# A nanobody against the Streptomyces SseB N-terminal domain protein

The starting design was a 120-residue nanobody (VHH) that sat with its CDR2 and CDR3 loops against an SseB protein N-terminal domain-containing protein from Streptomyces. All structures and binding effects described here were predicted by computer, and none was measured at the bench.

Target sequence: MRREFTALLGEFRRTAVLLPLSDDGLPLAGDFGGVRWLYTFSDEAALARFAAARGAADQEWAYERVLGARLLDAVAPALRVPCGMAVDVASPGDELLLPPISGVVPDAVAVDAGAYGEGNEQ

Starting design: EVQLVESGGGLVQPGGSLTLSCAASGSISSNSPMAWYRQAPGKKRELVAGITVLDFEAYMDSVKGRFTISRDNAKNSVYLQMNSLRAEDTAVYYCAASSTYSALFTPDYWGQGTLVTVSS

Predicted complex (target, then binder):
């Protein structure tokens, strides 16, 4: 794989990112292709740009600050659906998708390692 | 500075196949996320298929198993193979791209679109 992606993944894992919560207290997410993409942000300015792009710039956002490694290694597996990260969406030049594949998330929840087929996790 | 040029649209019968192509030019990375969107008359533009970093592929539910996205990094091109076409697939198809390892959901660049009509 490309060295740039490995470096970006490592940087994400070491960063405490913002995880906005929806009105029901769940992580803010978009669903596509059978994957739940959690929206995460490097800082409050990045979250504010996202909110402005969604027409919600004057809305108070509940969020948690979470280490990227914890999102990938613990939070995503706990959701029991294929889960990736959509980082800094609406910040041109800084956007990054971290798909739920081997080398990004634990193999037990990586779609390319057989996770989330017909069965459920126990 | 980035240009996306779609081709391959046309009129096809239900059950038929088409291959859409999108050639990217300008300063865009060969690993940048690329996607196909479509817009049917009177409807919102919707994401059809995307290919991300490390060639992870994702598809909307109604096209999964029928459409295949692929890319040729040497030509900076992305393709959409559309099989088993249905009338509901009639739409203008847009190629979309980002200048980074960025999200499929907010592309930086758009093509002009290519019309696909599925009709008897």
């Amino acid at each position: 794989m490309r060295r740039e992606f490995t470096a970006l993944l490592g940087e994400f894992r070491r960063t405490a990112v913002l995880l906005p919560l929806s009105d029901d207290g769940l992580p803010l997410a978009g669903d596509f292709g059978g994957v739940r993409w959690l929206y995460t942000f490097s800082d409050e300015a990045a979250l504010a740009r996202f909110a402005a792009a969604r027409g919600a710039a004057d809305q108070e956002w509940a969020y948690e600050r979470v280490l990227g490694a914890r999102l990938l290694d613990a939070v995503a597996p706990a959701l029991r659906v294929p889960c990736g990260m959509a980082v800094d969406v609406a910040s041109p030049g800084d956007e990054l998708l971290l798909p739920p594949i081997s080398g990004v998330v634990p193999d037990a929840v990586a779609v390319d390692a057989g996770a989330y087929g017909e069965g459920n996790e126990q | 500075e980035v240009q996306l040029v779609e081709s391959g649209g046309g009129l096809v019968q239900p059950g038929g196949s088409l291959t859409l192509s999108c050639a990217a030019s300008g300063s865009i990375s060969s690993n940048s996320p690329m996607a196909w969107y479509r817009q049917a008359p009177g409807k919102k533009r919707e994401l059809v298929a995307g290919i991300t970093v490390l060639d992870f592929e994702a598809y909307m539910d109604s096209v999964k198993g029928r459409f295949t996205i692929s890319r040729d990094n040497a030509k900076n091109s992305v393709y959409l193979q559309m099989n088993s076409l249905r009338a509901e697939d009639t739409a203008v198809y847009y190629c979309a791209a980002s200048s980074t390892y960025s999200a499929l959901f907010t592309p930086d660049y758009w093509g002009q679109g290519t019309l696909v009509t599925v009709s008897s």

Numbering ran sequentially along each chain, without an antibody numbering scheme. In CDR2, binder Val53 and Leu54 lay against the target's helical Phe5, while binder Phe56 covered a hydrophobic patch. Binder Leu47, Ala58 and Met60 gathered around target Phe32. CDR3 followed the target from Gly93 to Leu97, making hydrogen bonds to Glu95 and the Leu97 backbone.

## The aromatic contacts

The first mutant combined S30Y and F105V. Binder Ser30, in CDR1, had no lasting contact, whereas binder Phe105 rested on target Phe32 and Trp37. Predicted binding was reduced, and the nanobody could not be placed with confidence. Valine may have been too short to reach the two aromatic rings, though the new tyrosine could also have contributed.

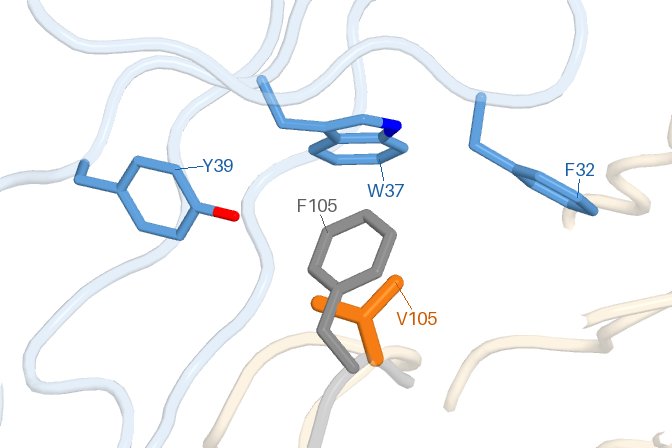
F105V overlaid on the earlier pose near target Phe32 and Trp37, with the old side chain gray, the new one orange and target residues blue. Dashes in these pictures mark polar contacts in a single prediction; the discussion ignores those that don't recur across predictions.

N31D, F56V and S98Q came next. Binder Asn31 and Ser98 only grazed target Arg2 and Glu95, respectively, and binder Phe56 contacted target Val35, Trp37, Pro99, Pro100 and Ile101. This mutant underperformed in silico. No reliable pose emerged, but removing a ring that covered so much nonpolar surface was a plausible cause.

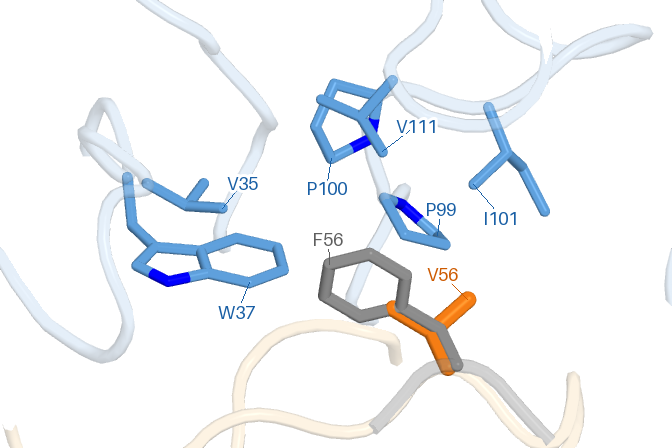
F56V superimposed on the earlier pose, among target Val35, Trp37, Pro99, Pro100 and Ile101.

## CDR3 and the target's Glu95 loop

S102V and T106R replaced binder Ser102 and Thr106, both hydrogen-bonded to target Glu95. Predicted affinity fell, and the binding geometry was uncertain. Losing both hydroxyl groups probably mattered, and offering the acidic residue an arginine did not rescue the combination.

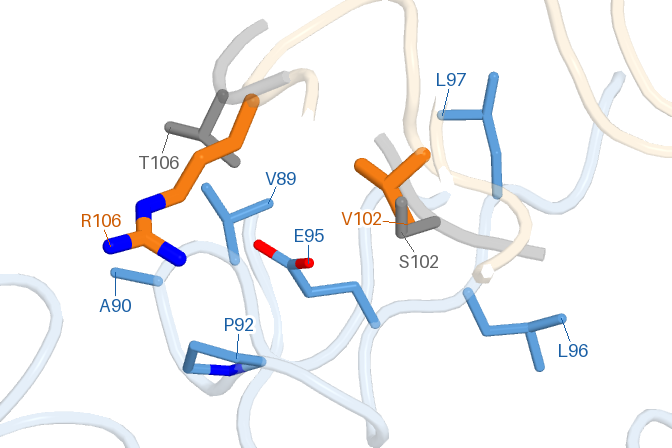
S102V and T106R beside target Ala90, Glu95 and Leu97.

Another mutant carried A58L, T100R and T106S. Binder Ala58 had touched target Phe32, binder Thr100 had met target Gly93 and bonded to the Glu95 backbone, and binder Thr106 had its own hydrogen bond to Glu95. The modelled interaction became much stronger, making this mutant the incumbent, or best design so far.

Binder Leu58 now reached target Gly33 and Trp37 as well as Phe32, and binder Arg100 hydrogen-bonded to the target's Gly93 backbone. Binder Ser106 engaged target Glu95 through both side chain and backbone, and also bonded to the backbone of target Ala90. Elsewhere, binder Phe56 gained target Val111 and binder Phe105 gained target Val89. Leucine probably filled spare hydrophobic space, while serine, lacking threonine's methyl group, may have fitted closer to the loop. Their separate contributions were unknown.

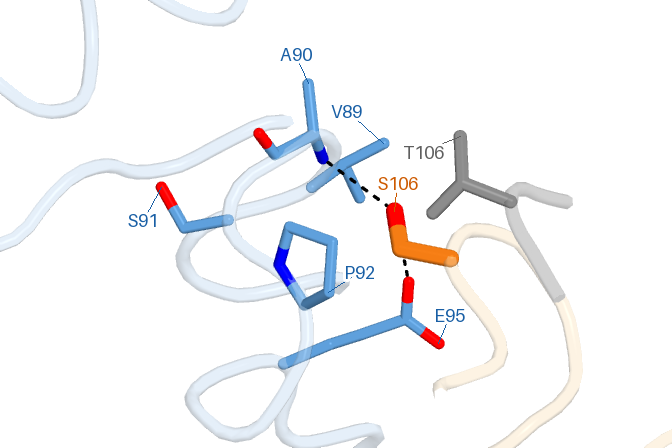
T106S with target Val89, Ala90 and Glu95.

S102G, F105H and S106H were then made on that incumbent. All three original residues hydrogen-bonded to target Glu95, and binder Phe105 also lay among target Phe32, Trp37, Ala86, Val89 and Leu97. The calculation strongly disfavored the mutant and gave no dependable placement. Likely costs included the lost hydroxyls and a more polar ring in a hydrophobic site.

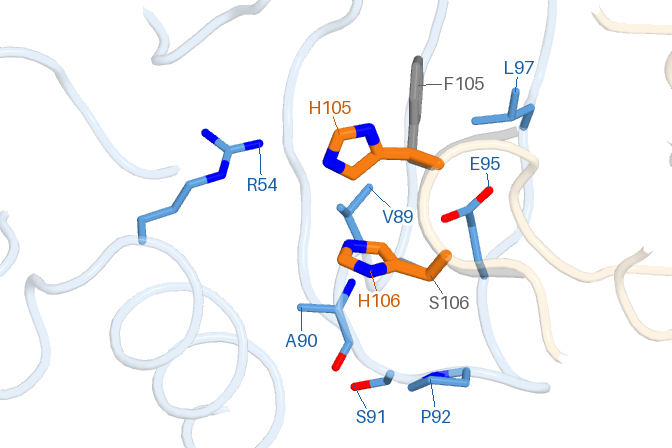
F105H and S106H laid onto the earlier pose near target Val89, Ala90, Glu95 and Leu97.

R100Q and S102W altered binder Arg100, bonded to target Gly93, and binder Ser102, which held target Glu95 through backbone and side chain. Predicted affinity fell steeply. With no trustworthy pose the cause remained a guess, but tryptophan may have been too bulky where the two backbones met.

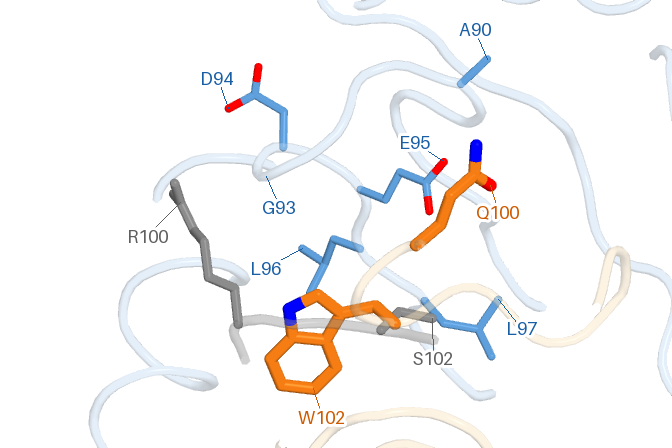
S102W and R100Q alongside target Gly93, Glu95 and Leu97.

The next mutations were L58A, R100S and S102F. Binder Leu58 had spanned target Phe32, Gly33 and Trp37, while binder Arg100 and Ser102 had bonded to target Gly93 and Glu95. Predicted binding was greatly reduced. Binder Ala58 retained only Phe32, binder Ser100 touched Gly93 without a hydrogen bond, and binder Phe56 lost target Val111. Binder Phe102 found target Ala86, Val89, Leu96 and Leu97, but this new packing apparently could not offset the lost polar bonds and smaller side chain at position 58.

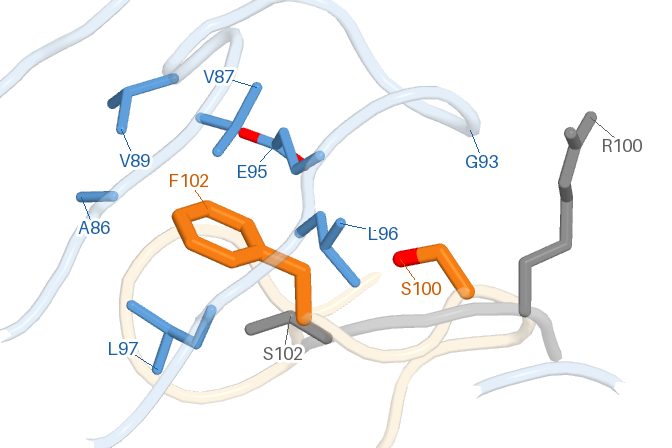
S102F and R100S with target Ala86, Val89, Gly93, Glu95 and Leu97.

S32N and S102N changed binder Ser32, which had no stable partner, and binder Ser102 at target Glu95. The modelled interaction weakened. Binder Asn32 remained unengaged, and binder Asn102 merely brushed target Leu96 and Leu97. Binder Tyr101 picked up target Met1 and Phe5, but binder Phe105 and Ser106 lost their packing against target Val89 and Glu95. The longer amide may have shifted CDR3 on the target.

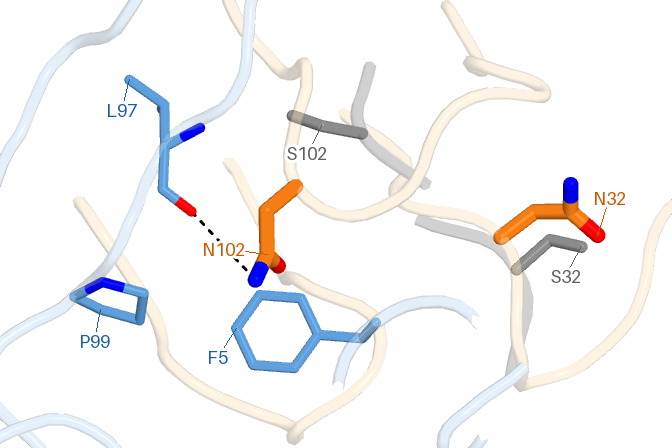
S102N and S32N near target Phe5, Leu97 and Pro99, with the old binder overlaid on the new pose.

## The target's N-terminal helix and Leu97 strand

N31D, T52I and Y101V were tried together. In the incumbent, binder Asn31 contacted target Met1, binder Thr52 skimmed target Leu97, and binder Tyr101 leaned on target Leu8 and Leu96. Predicted affinity rose, and all three mutations were carried forward.

Binder Asp31 formed a salt bridge with target Arg2, binder Ile52 settled against target Leu97 and Pro99, and binder Val101 met target Glu4 and Phe5. Binder Ser102 gained Phe5 and a backbone pairing with Leu97, although some contacts disappeared, including binder Arg100's hydrogen bond. Isoleucine plausibly suited its nonpolar neighbors better than threonine, and the smaller valine may have let CDR3 realign along the strand.

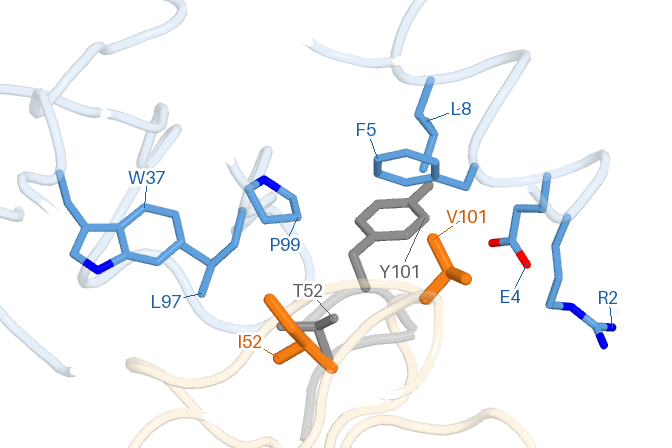
Y101V and T52I with target Glu4, Phe5, Leu8, Leu97 and Pro99.

L104N and S106T followed. Binder Leu104 had a backbone hydrogen bond to target Glu95, and binder Ser106 linked target Ala90 and Glu95. The mutant underperformed by a wide margin in silico. Binder Asn104 made only glancing contacts, binder Thr106 kept its side-chain bond to Glu95 but lost Ala90, and binder Ser102 lost its bonds to target Leu97. This fitted the idea of a tight site at position 106, although the polar Asn104 could equally have unsettled the loop.

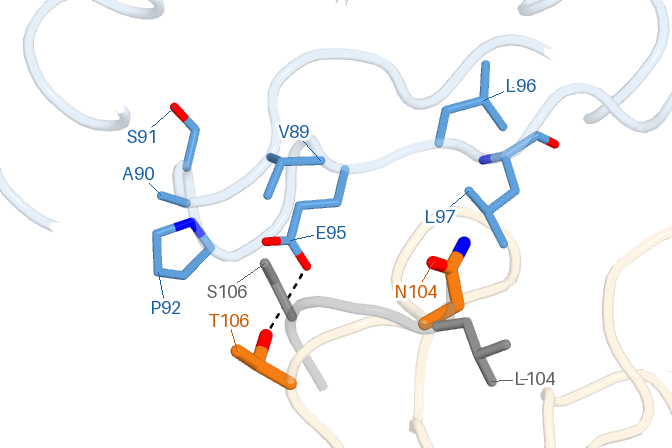
S106T and L104N near target Ala90, Glu95 and Leu97.

D31N and P107M replaced binder Asp31, the salt-bridge partner of target Arg2, and binder Pro107, which had no persistent contact. Predicted binding improved, and this mutant became the incumbent. Neither new residue steadily touched the target, but binder Leu104 now reached target Phe32 and Leu97. Contacts at the mutated sites did not explain the gain. Removing proline may have relaxed the CDR3 backbone, and the salt bridge appeared dispensable.

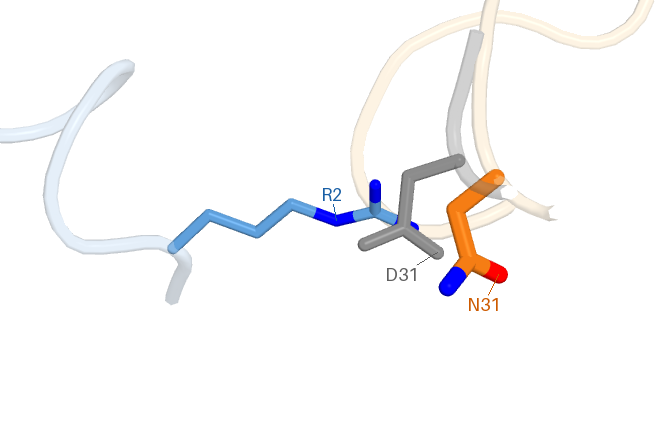
D31N beside target Arg2.

## CDR2 and CDR3 across the hydrophobic face

I52R and S102R placed arginines where binder Ile52 had touched target Leu97 and Pro99, and where binder Ser102 had touched target Phe5 and bonded to the Leu97 backbone. The modelled interaction became far weaker, with no well-defined pose. Long, charged side chains probably suited this close, largely nonpolar surface poorly.

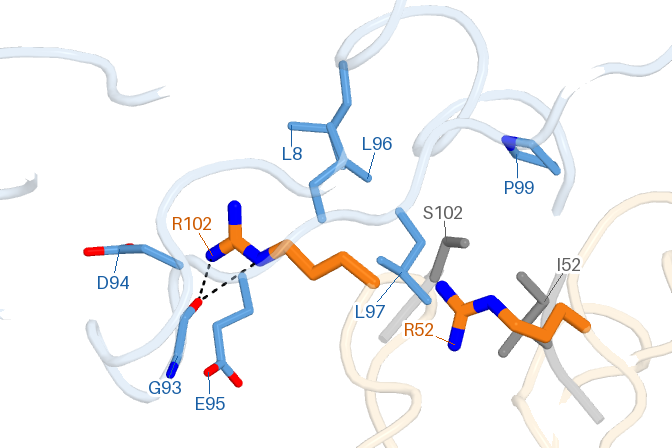
S102R and I52R with target Glu95, Leu97 and Pro99.

S102R was also combined with S29M and Y59I. Binder Ser29 lacked a regular contact, binder Tyr59 lightly touched target Phe32 and Gly33, and binder Ser102 sat against target Phe5 and Leu97. This mutant was heavily disfavored by the calculation and could not be positioned reliably. The shared Arg102 was the simplest explanation, although it was never tested alone.

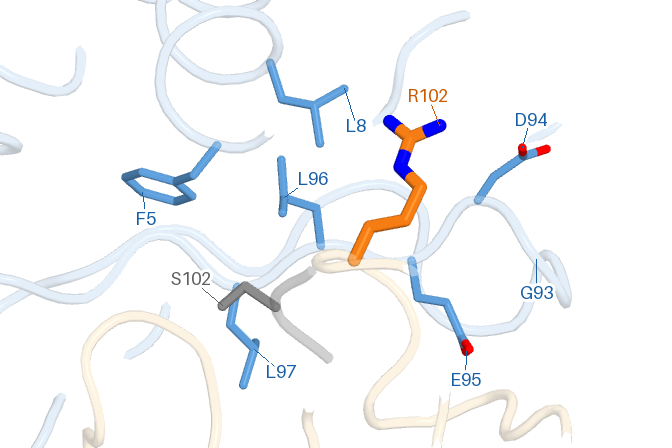
S102R near target Phe5, Glu95 and Leu97.

S99R and S102N changed binder Ser99, which had no consistent contact, and binder Ser102 on target Phe5 and Leu97. Predicted affinity dropped sharply. Binder Arg99 found no partner, while binder Asn102 kept Phe5 and the hydrogen bonds to Leu97 but lost its packing there. Binder Leu104 left target Phe32, and binder Val101 and Phe105 gained target Leu8 and Glu95. These modest shifts did not account for so large a drop.

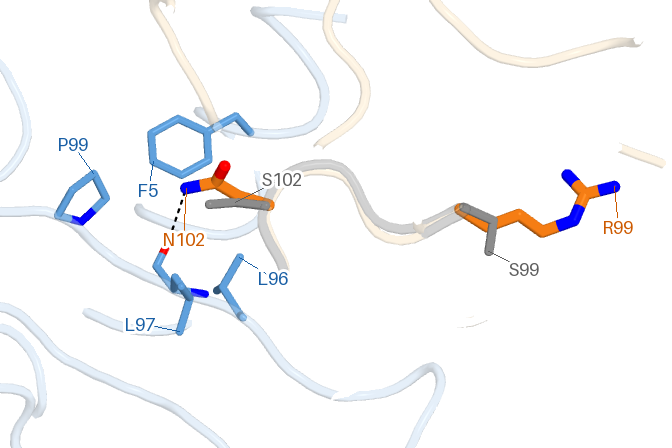
S102N and S99R with target Phe5, Leu96, Leu97 and Pro99.

F56Y, F105Y and S106N were made together. Binder Phe56 had covered target Val35, Pro99, Ile101 and Val111, binder Phe105 had occupied the site around target Phe32 and Trp37, and binder Ser106 had bonded to target Ala90 and Glu95. Predicted binding was much reduced. Binder Tyr56 lost Val35, binder Tyr105 retained only target Val89, and binder Asn106 held Glu95 but not Ala90. The tyrosine hydroxyls may have been costly to bury, and asparagine may have crowded the loop.

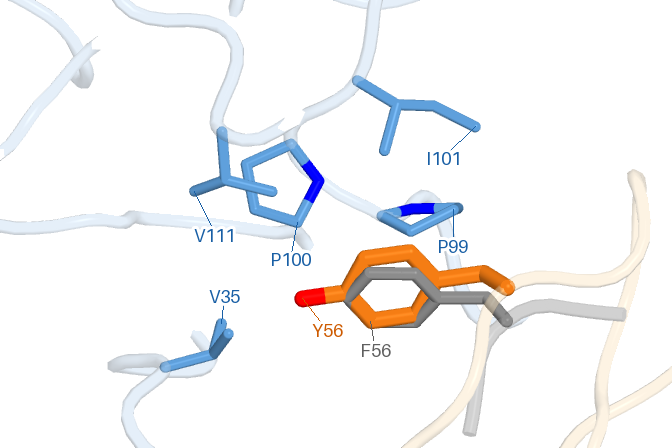
F56Y among target Val35, Pro99, Ile101 and Val111.

## The interface as a whole

The best design was the incumbent produced by D31N and P107M, which far outperformed the starting nanobody in silico. It carried T52I, A58L, T100R, Y101V, T106S and P107M, with binder position 31 back at asparagine.

Final design: EVQLVESGGGLVQPGGSLTLSCAASGSISSNSPMAWYRQAPGKKRELVAGIIVLDFELYMDSVKGRFTISRDNAKNSVYLQMNSLRAEDTAVYYCAASSRVSALFSMDYWGQGTLVTVSS

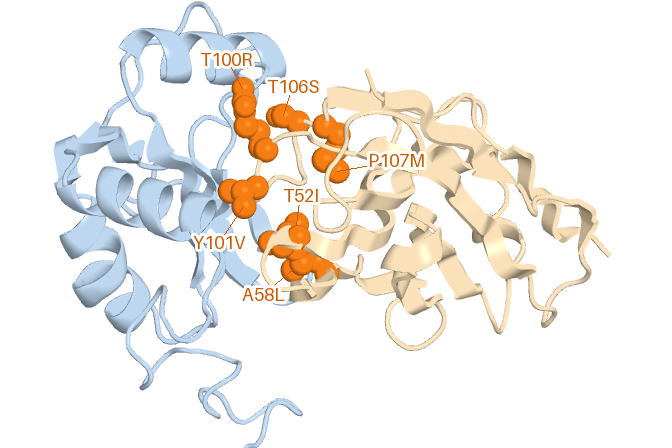
The final complex, with the target pale blue, the binder pale orange and side chains that differ from the start as orange spheres.

Because mutations always came in groups, preferences at single positions remained inferences. The predictions favored a hydrophobic core built on two binder phenylalanines: Phe56 on target Val35, Pro99, Ile101 and Val111, and Phe105 among target Phe32, Trp37, Ala86, Val89 and Leu97. Aliphatic binder residues extended it, with Ile52 on target Leu97 and Pro99, Leu58 and Leu104 on target Phe32, and Val101 on target Phe5.

Where CDR3 approached the target's backbone, the predictions favored small hydrogen-bonding side chains: binder Ser102 at target Leu97, and binder Ser106 at target Ala90 and Glu95. Every mutant that replaced either serine was disfavored. The calculations also argued against smaller or more polar substitutes for the two phenylalanines, arginine at binder position 52 and asparagine at binder position 104.